# Fitting a minibinder to a Bacillales CDI immunity protein

The starting design was a 71-residue minibinder with an N-terminal helix followed by strands. It had no reliably predicted position on its target, a CDI immunity protein domain-containing protein from Bacillales.

Target sequence: MLIDKQPVIQDFFSFLKSDLLDVLECLSNGEPWQDHMMGYELPEHSEENEFKEGIMIFINTSSYNEIIMKSTDFYDCLKEICVEFIGENPEQKDQVNLLIDKIKVVLNL

Starting binder sequence: SNRYLYVMRQIAKDIGEILEGYGDVTLKEIEVIPIDPEEADYLVFAYFITEDGEERILEYNSLTKEKELVQ

In silico complex, binder last:
């Protein structure tokens, strides 16, 4: 569950919600995404060997933090935020669920 | 492109490290103005709030690494 994760992970997914549809589109196409404060990088796009072991996330709140997440953990946290987003935006449910299904395939889960 | 995203991530990292020196602040927004993208030359404004609630602006040049509190 997201609440049990490290602060950097909790912050990342909490702030991600404001850009969720853009992020889901990028993820479903296997593309990286970032704004000026936060982002992620998929292992196939990393030039760093240590980032090839999972999904790199970063966020800049009071300090810059980065971590590598297992794809399963990333996906589970993403689904949690998607449930919250759907609760706030029920008209987007079908689009979000479609993108989540595509992302599962992209992440090989 | 991956090069642009790499430069933007390095700018975010530089800003975060500078802001750590100002205490427990809250970053609100980063504005990036291209000067010469081919040379990774960007003028950066970071808008943040100090622990006591004051709004401040950091000016940062990605090429020269010069920084200044301008508000």
């Amino acid at each position: 569950m997201l609440i049990d994760k490290q602060p950097v992970i909790q912050d990342f997914f909490s702030f991600l919600k404001s850009d969720l549809l853009d992020v889901l589109e990028c993820l479903s196409n296997g593309e990286p995404w970032q704004d000026h404060m936060m982002g992620y990088e998929l292992p196939e796009h990393s030039e760093e060997n240590e980032f090839k072991e999972g999904i790199m996330i970063f966020i800049n709140t009071s300090s810059y933090n980065e971590i590598i997440m297992k794809s399963t953990d990333f996906y589970d946290c993403l689904k949690e935020i998607c449930v919250e987003f759907i609760g706030e935006n029920p008209e987007q449910k079908d689009q979000v669920n479609l993108l989540i299904d595509k992302i599962k395939v992209v992440l090989n889960l | 492109s991956n090069r642009y995203l790499y430069v933007m991530r390095q700018i975010a990292k530089d800003i975060g490290e500078i802001l750590e020196g100002y205490g427990d602040v809250t970053l609100k927004e980063i504005e990036v103005i291209p000067i010469d993208p081919e040379e990774a030359d960007y003028l950066v404004f970071a808008y943040f709030i100090t622990e006591d609630g004051e709004e401040r602006i950091l000016e940062y040049n990605s090429l020269t690494k010069e920084k200044e509190l301008v508000q």

All structures and outcomes described here were predicted by a model, not measured. Each step altered the best design so far, called the reference, and was compared with it. Substitutions were always in the binder.

## Step 1: Arginine 9 to isoleucine, valine 25 to glutamine

With these substitutions, the binder's predicted hold on the target loosened. One removed a charge from the helix, and the other made a loop residue polar. Neither design could be placed reliably, so no contacts explained the loss, and the pair was dropped.

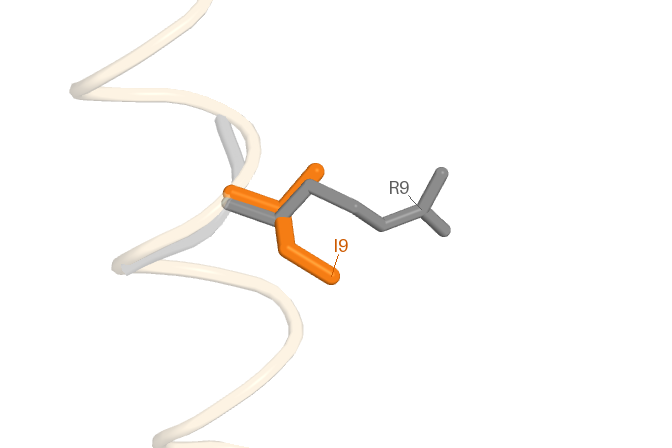
Arginine 9 (gray) to isoleucine (orange), with the old binder overlaid on the new pose and no target residue (blue in other close-ups) near enough to draw. Throughout, dashed lines are the polar contacts of just the one model drawn; a bond that most other predictions lack is treated as absent in the text.

## Step 2: Leucine 5 to asparagine, isoleucine 30 to methionine

Our model estimated that this pair left binding about the same. A small amide replaced a hydrophobic side chain on the helix, and a flexible side chain replaced a branched one on the first strand. Placement remained uncertain, and the reference stood.

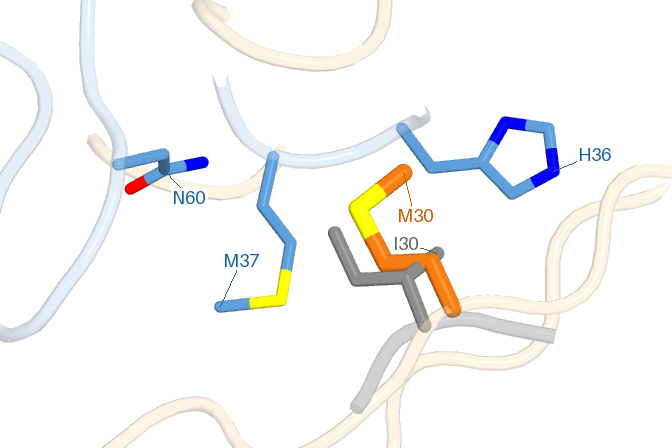
Isoleucine 30 to methionine, with target His36, Met37 and Asn60.

## Step 3: Leucine 5 to glutamine, glycine 16 to leucine

The model's output for these helix substitutions was impaired binding. Position 5 became polar, while position 16 acquired a bulky hydrophobic side chain. Without a dependable pose, the loss could not be traced to either, and both were discarded.

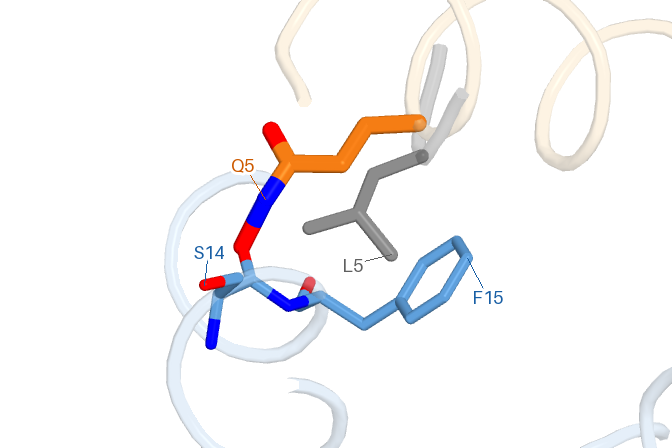
Leucine 5 to glutamine, with target Ser14 and Phe15 and the old binder overlaid on the new pose.

## Step 4: Leucine 5 and alanine 12 to phenylalanine

With both rings added to the helix, the predicted hold was essentially unchanged. The variant did, however, adopt a credible pose. Binder Phe5 lay against target Pro32, Trp33 and Gln34, while binder Phe12 met target Asp35 and His36 and made a backbone hydrogen bond to target Asn60. A clearer pose had brought no overall gain, and the pair was not kept.

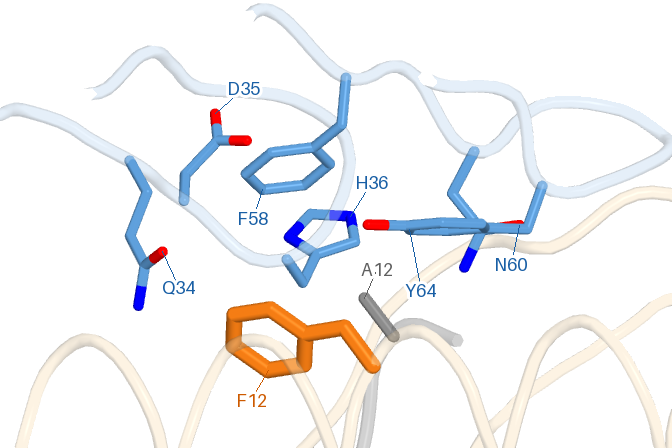
Alanine 12 to phenylalanine, with target residues including Asp35, His36 and Asn60.

## Step 5: Leucine 27 to alanine

Our model estimated that this substitution diminished binding. Trimming a first-strand side chain to a methyl group may have removed useful hydrophobic surface, but neither design was positioned firmly enough to show where. Leucine stayed.

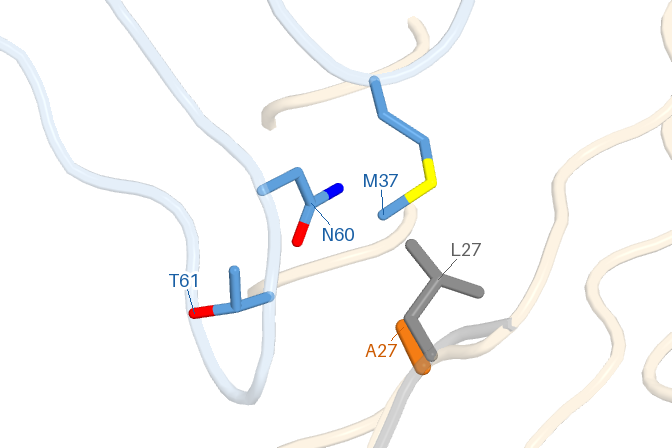
Leucine 27 to alanine, with target Met37, Asn60 and Thr61.

## Step 6: Aspartate 24 to asparagine, isoleucine 30 to arginine

For this pair the model returned improved binding, and the variant became the reference. Unlike its parent, it had a well-defined pose. Binder Arg30, on the first strand, rested against target His36, while binder Asn24, in the preceding loop, only grazed target Ser62.

Both substitutions made the binder less negative, which plausibly suited a target surface rich in acidic residues. Their separate contributions were not resolved.

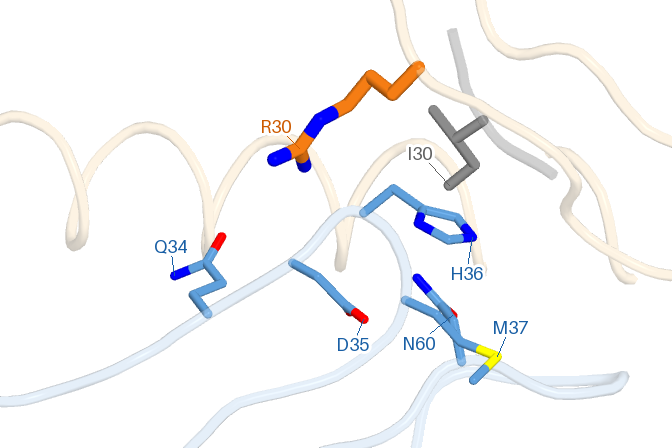
Isoleucine 30 to arginine, with target residues including Gln34, Asp35 and His36.

## Step 7: Arginine 9 to lysine

With lysine at this helix position, the predicted hold loosened sharply. In the reference, binder Arg9 formed salt bridges with target Glu41, Glu48 and Glu66, lay across target Met56 and Phe58, and made a backbone hydrogen bond to target Gln34. The variant could no longer be placed reliably and was rejected.

Positive charge alone was apparently insufficient. Arginine's flat guanidinium group can engage several carboxylates at once and lie against nonpolar surfaces, a combination that lysine's compact amino group reproduces poorly.

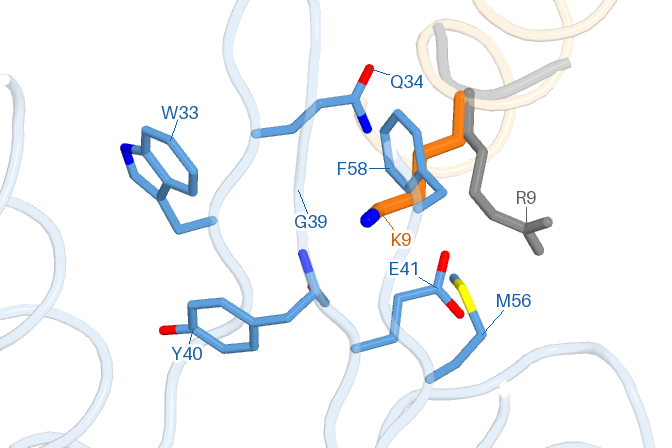
Arginine 9 to lysine, overlaid on the earlier pose, with target residues including Glu41, Met56 and Phe58.

## Step 8: Arginine 9 to asparagine

Our model estimated that asparagine greatly diminished binding, and the pose again became uncertain. Short and neutral, it could not form salt bridges with the target glutamates and probably could not cover target Met56 and Phe58. Arginine was retained.

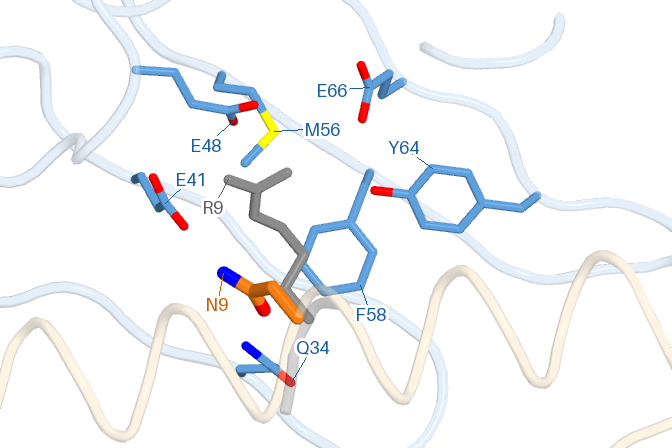
Arginine 9 to asparagine, overlaid on the earlier pose, with target residues including Glu41, Glu48 and Glu66.

## Step 9: Lysine 13 to methionine, lysine 28 to threonine

The model's output for this pair was severely impaired binding. On the binder's helix, Lys13 had leaned against target Tyr64, while on its first strand Lys28 had only brushed target His36. The variant lacked a trustworthy pose and was set aside. Disturbed contact with the tyrosine, or the loss of two positive charges facing an acidic partner, could have been responsible.

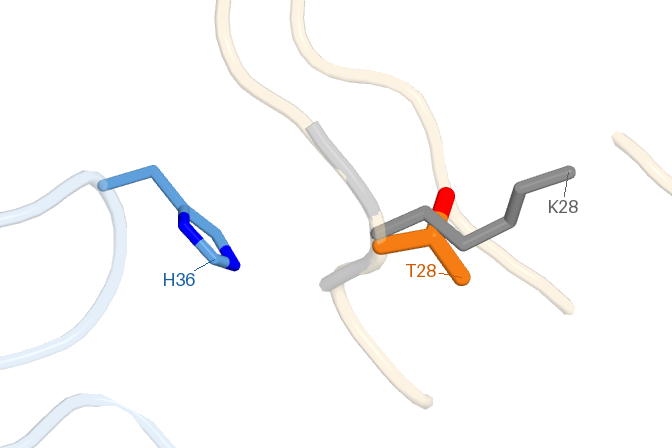
Lysine 28 to threonine, overlaid on the earlier pose, with target His36.

## Step 10: Leucine 5 to phenylalanine

With this single substitution, the predicted hold tightened, giving a new reference. Binder Leu5 had rested on target Pro32, whereas Phe5 extended across target Pro32, Trp33 and Gln34. Position 5 kept its backbone hydrogen bond to target Gln34, although binder Arg9 lost its own.

The broad ring probably covered this target loop better than leucine did. It had brought no gain in step 4, where it accompanied phenylalanine 12 and lacked the step 6 substitutions, so its value seemed to depend on context.

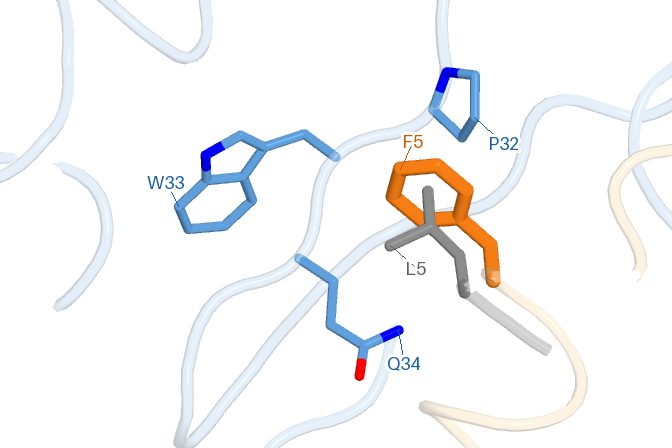
Leucine 5 to phenylalanine, with target Pro32, Trp33 and Gln34.

## Step 11: Leucine 27 to isoleucine, glutamate 29 to aspartate

Our model estimated that these first-strand substitutions boosted binding, and both were carried forward. Binder Leu27 had lain against target His36. Ile27 preserved that contact, added a backbone hydrogen bond to the histidine and reached target Asn60. Binder position 29 remained at the fringe of target His36.

Beta-branched residues such as isoleucine favor an extended backbone, which may have helped present the strand to the target. The shorter acid at position 29 could also have contributed.

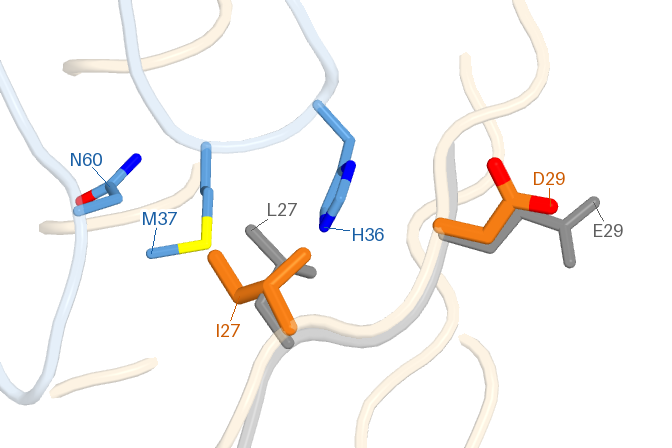
Leucine 27 to isoleucine and glutamate 29 to aspartate, with target His36, Met37 and Asn60.

## Step 12: Phenylalanine 5 to glutamine, lysine 13 to leucine

For these helix substitutions the model returned greatly impaired binding. They removed both the ring that covered target Pro32, Trp33 and Gln34 and the lysine beside target Tyr64. No dependable pose survived, and the reference stood. A hydrophobic replacement for binder Lys13 had again accompanied a large loss, though again alongside another substitution.

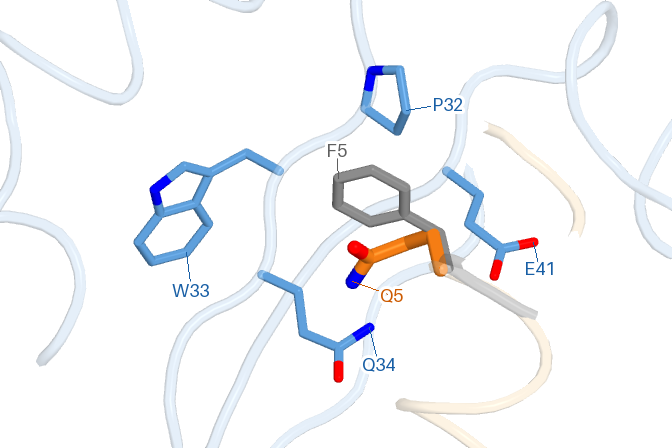
Phenylalanine 5 to glutamine, overlaid on the earlier pose, with target Pro32, Trp33, Gln34 and Glu41.

## Step 13: Tyrosine 6 to lysine, aspartate 29 to threonine

With this pair, the predicted hold loosened markedly, and neither substitution was kept. Binder Tyr6, on the helix, had lain against target Glu47 and Glu48. Lys6 met only the former, forming a salt bridge with it. Binder Thr29 skimmed target His36 as the aspartate had.

Elsewhere, binder Phe5 gained contact with target Glu41, but binder Arg30 lost a hydrogen bond to the backbone of target Asp35. The new ion pair apparently did not compensate for losing the ring, that bond, or both.

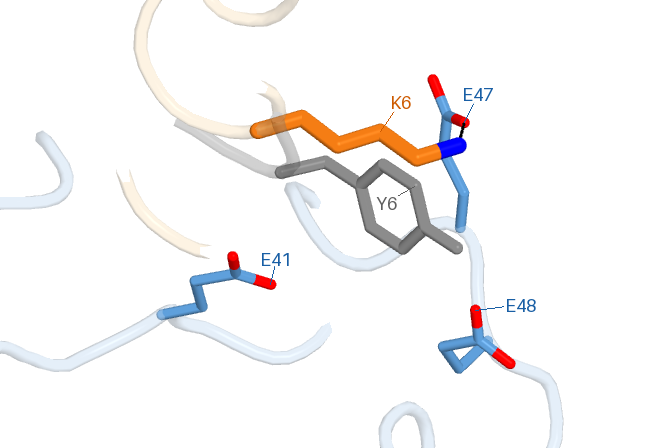
Tyrosine 6 to lysine, with target Glu41, Glu47 and Glu48.

## Step 14: Lysine 28 to leucine, aspartate 29 to threonine

Our model estimated that these strand substitutions diminished binding, and they were dropped. Binder position 28 kept its backbone hydrogen bond to target His36, and position 29 its marginal contact there. However, a positive charge was gone, and binder Arg30 again lost its bond to the backbone of target Asp35.

Both Thr29 variants lacked that bond, suggesting that binder Asp29 helped orient the neighboring arginine. Threonine was never tested alone.

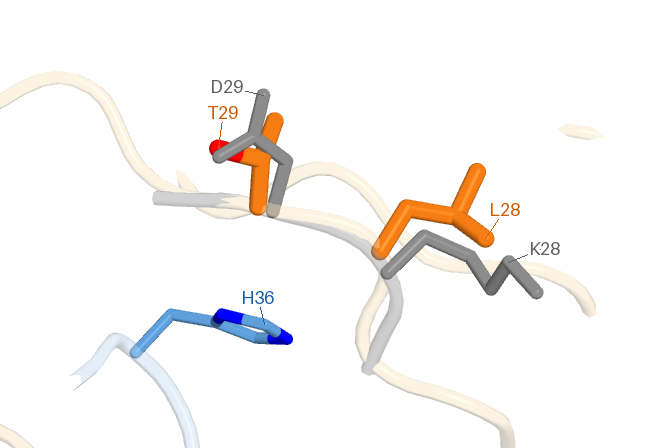
Lysine 28 to leucine and aspartate 29 to threonine, with target His36.

## Step 15: Serine 62 to alanine, lysine 67 to tyrosine

The model's output for this pair was improved binding, and the variant became the reference. Neither binder position 62, in a loop, nor position 67, on the fourth strand, made persistent contact with the target before or after. Binder Lys28 even lost its backbone hydrogen bond to target His36. The contacts did not explain the gain.

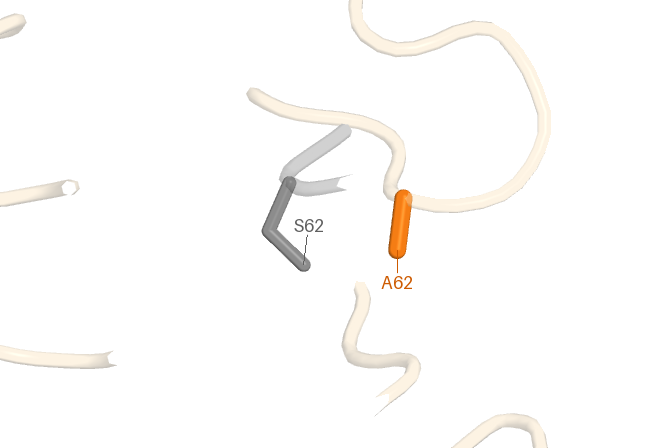
Serine 62 to alanine, with the old binder overlaid on the new pose and no target residue near enough to draw.

## Step 16: Glutamate 68 to arginine

With this charge reversal on the fourth strand, the predicted hold loosened, so glutamate stayed. Neither side chain engaged the target consistently, and binder Lys28 regained its backbone bond to target His36, leaving the loss unexplained. Extra positive charge was evidently not favored everywhere.

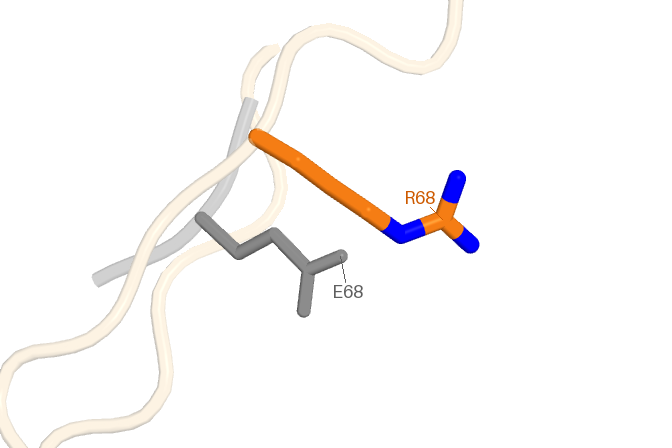
Glutamate 68 to arginine, with no target residue near enough to draw.

## Step 17: Valine 25 to arginine, isoleucine 57 to valine

Our model estimated that these substitutions boosted binding, and both were kept. In the binder's loop, Val25 had scarcely reached target Thr61. Arg25 formed hydrogen bonds to target Asn60 and the backbone of target Thr61, and lay against target Ser62. Binder Arg3 also gained contact with target Glu47, and binder Lys28 recovered its backbone bond to target His36.

A long hydrogen-bond donor plausibly suited this polar patch better than valine did. Binder position 57, on the third strand, had no lasting target contact in either form, but an indirect contribution could not be excluded.

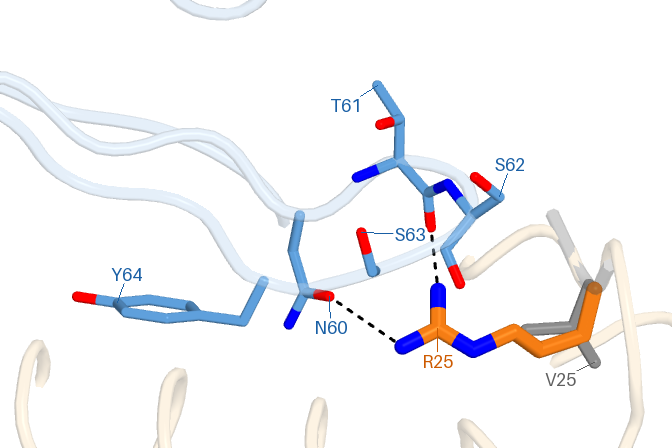
Valine 25 to arginine, with target residues including Asn60, Thr61 and Ser62.

## The resulting design

The step 17 variant was the best overall, with a confidently modelled interface and far better predicted binding than the start. It carried the substitutions from steps 6, 10, 11, 15 and 17.

Final binder sequence: SNRYFYVMRQIAKDIGEILEGYGNRTIKDREVIPIDPEEADYLVFAYFITEDGEERVLEYNALTKEYELVQ

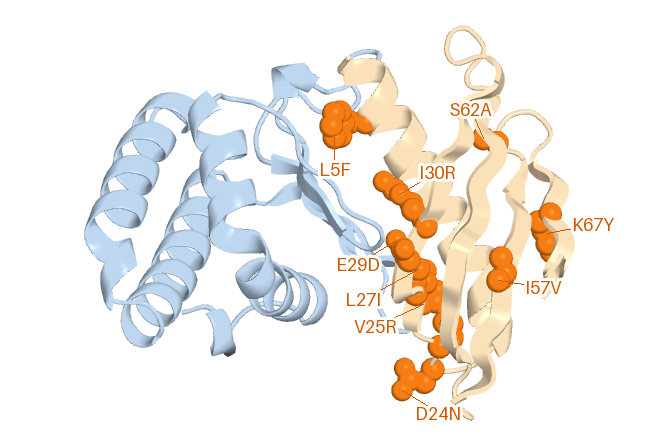
The final complex, with the target pale blue, the binder pale orange and side chains that differ from the start as orange spheres.

## What this target wants from a binder

The predictions favored a helix presenting arginine at position 9, which finally lay against target Met56 and Phe58 and paired with target Glu41, Glu50 and Glu66. They also favored phenylalanine at binder position 5, covering target Pro32, Trp33 and Gln34. Single substitutions supported both preferences. Paired substitutions suggested keeping binder Tyr6 beside target Glu47, and binder Lys13 beside target Tyr64.

Along the binder's loop and first strand, the favored designs offered long hydrogen-bond donors: Arg25 for target Asn60 and Thr61, and Arg30 for target Gln34 and Asp35. Between them, the binder's beta-branched Ile27 and its neighbor Lys28 made backbone hydrogen bonds to target His36, while binder Asp29 possibly steadied Arg30. This evidence also came from pairs.

The predictions argued most clearly against replacing binder Arg9, even with lysine. More tentatively, they disfavored glutamine at binder position 5, lysine at 6, hydrophobic residues at 13, loss of lysine at 28 and threonine at 29. They favored arginine where it met specific partners on the target, but not at position 68, where it had none.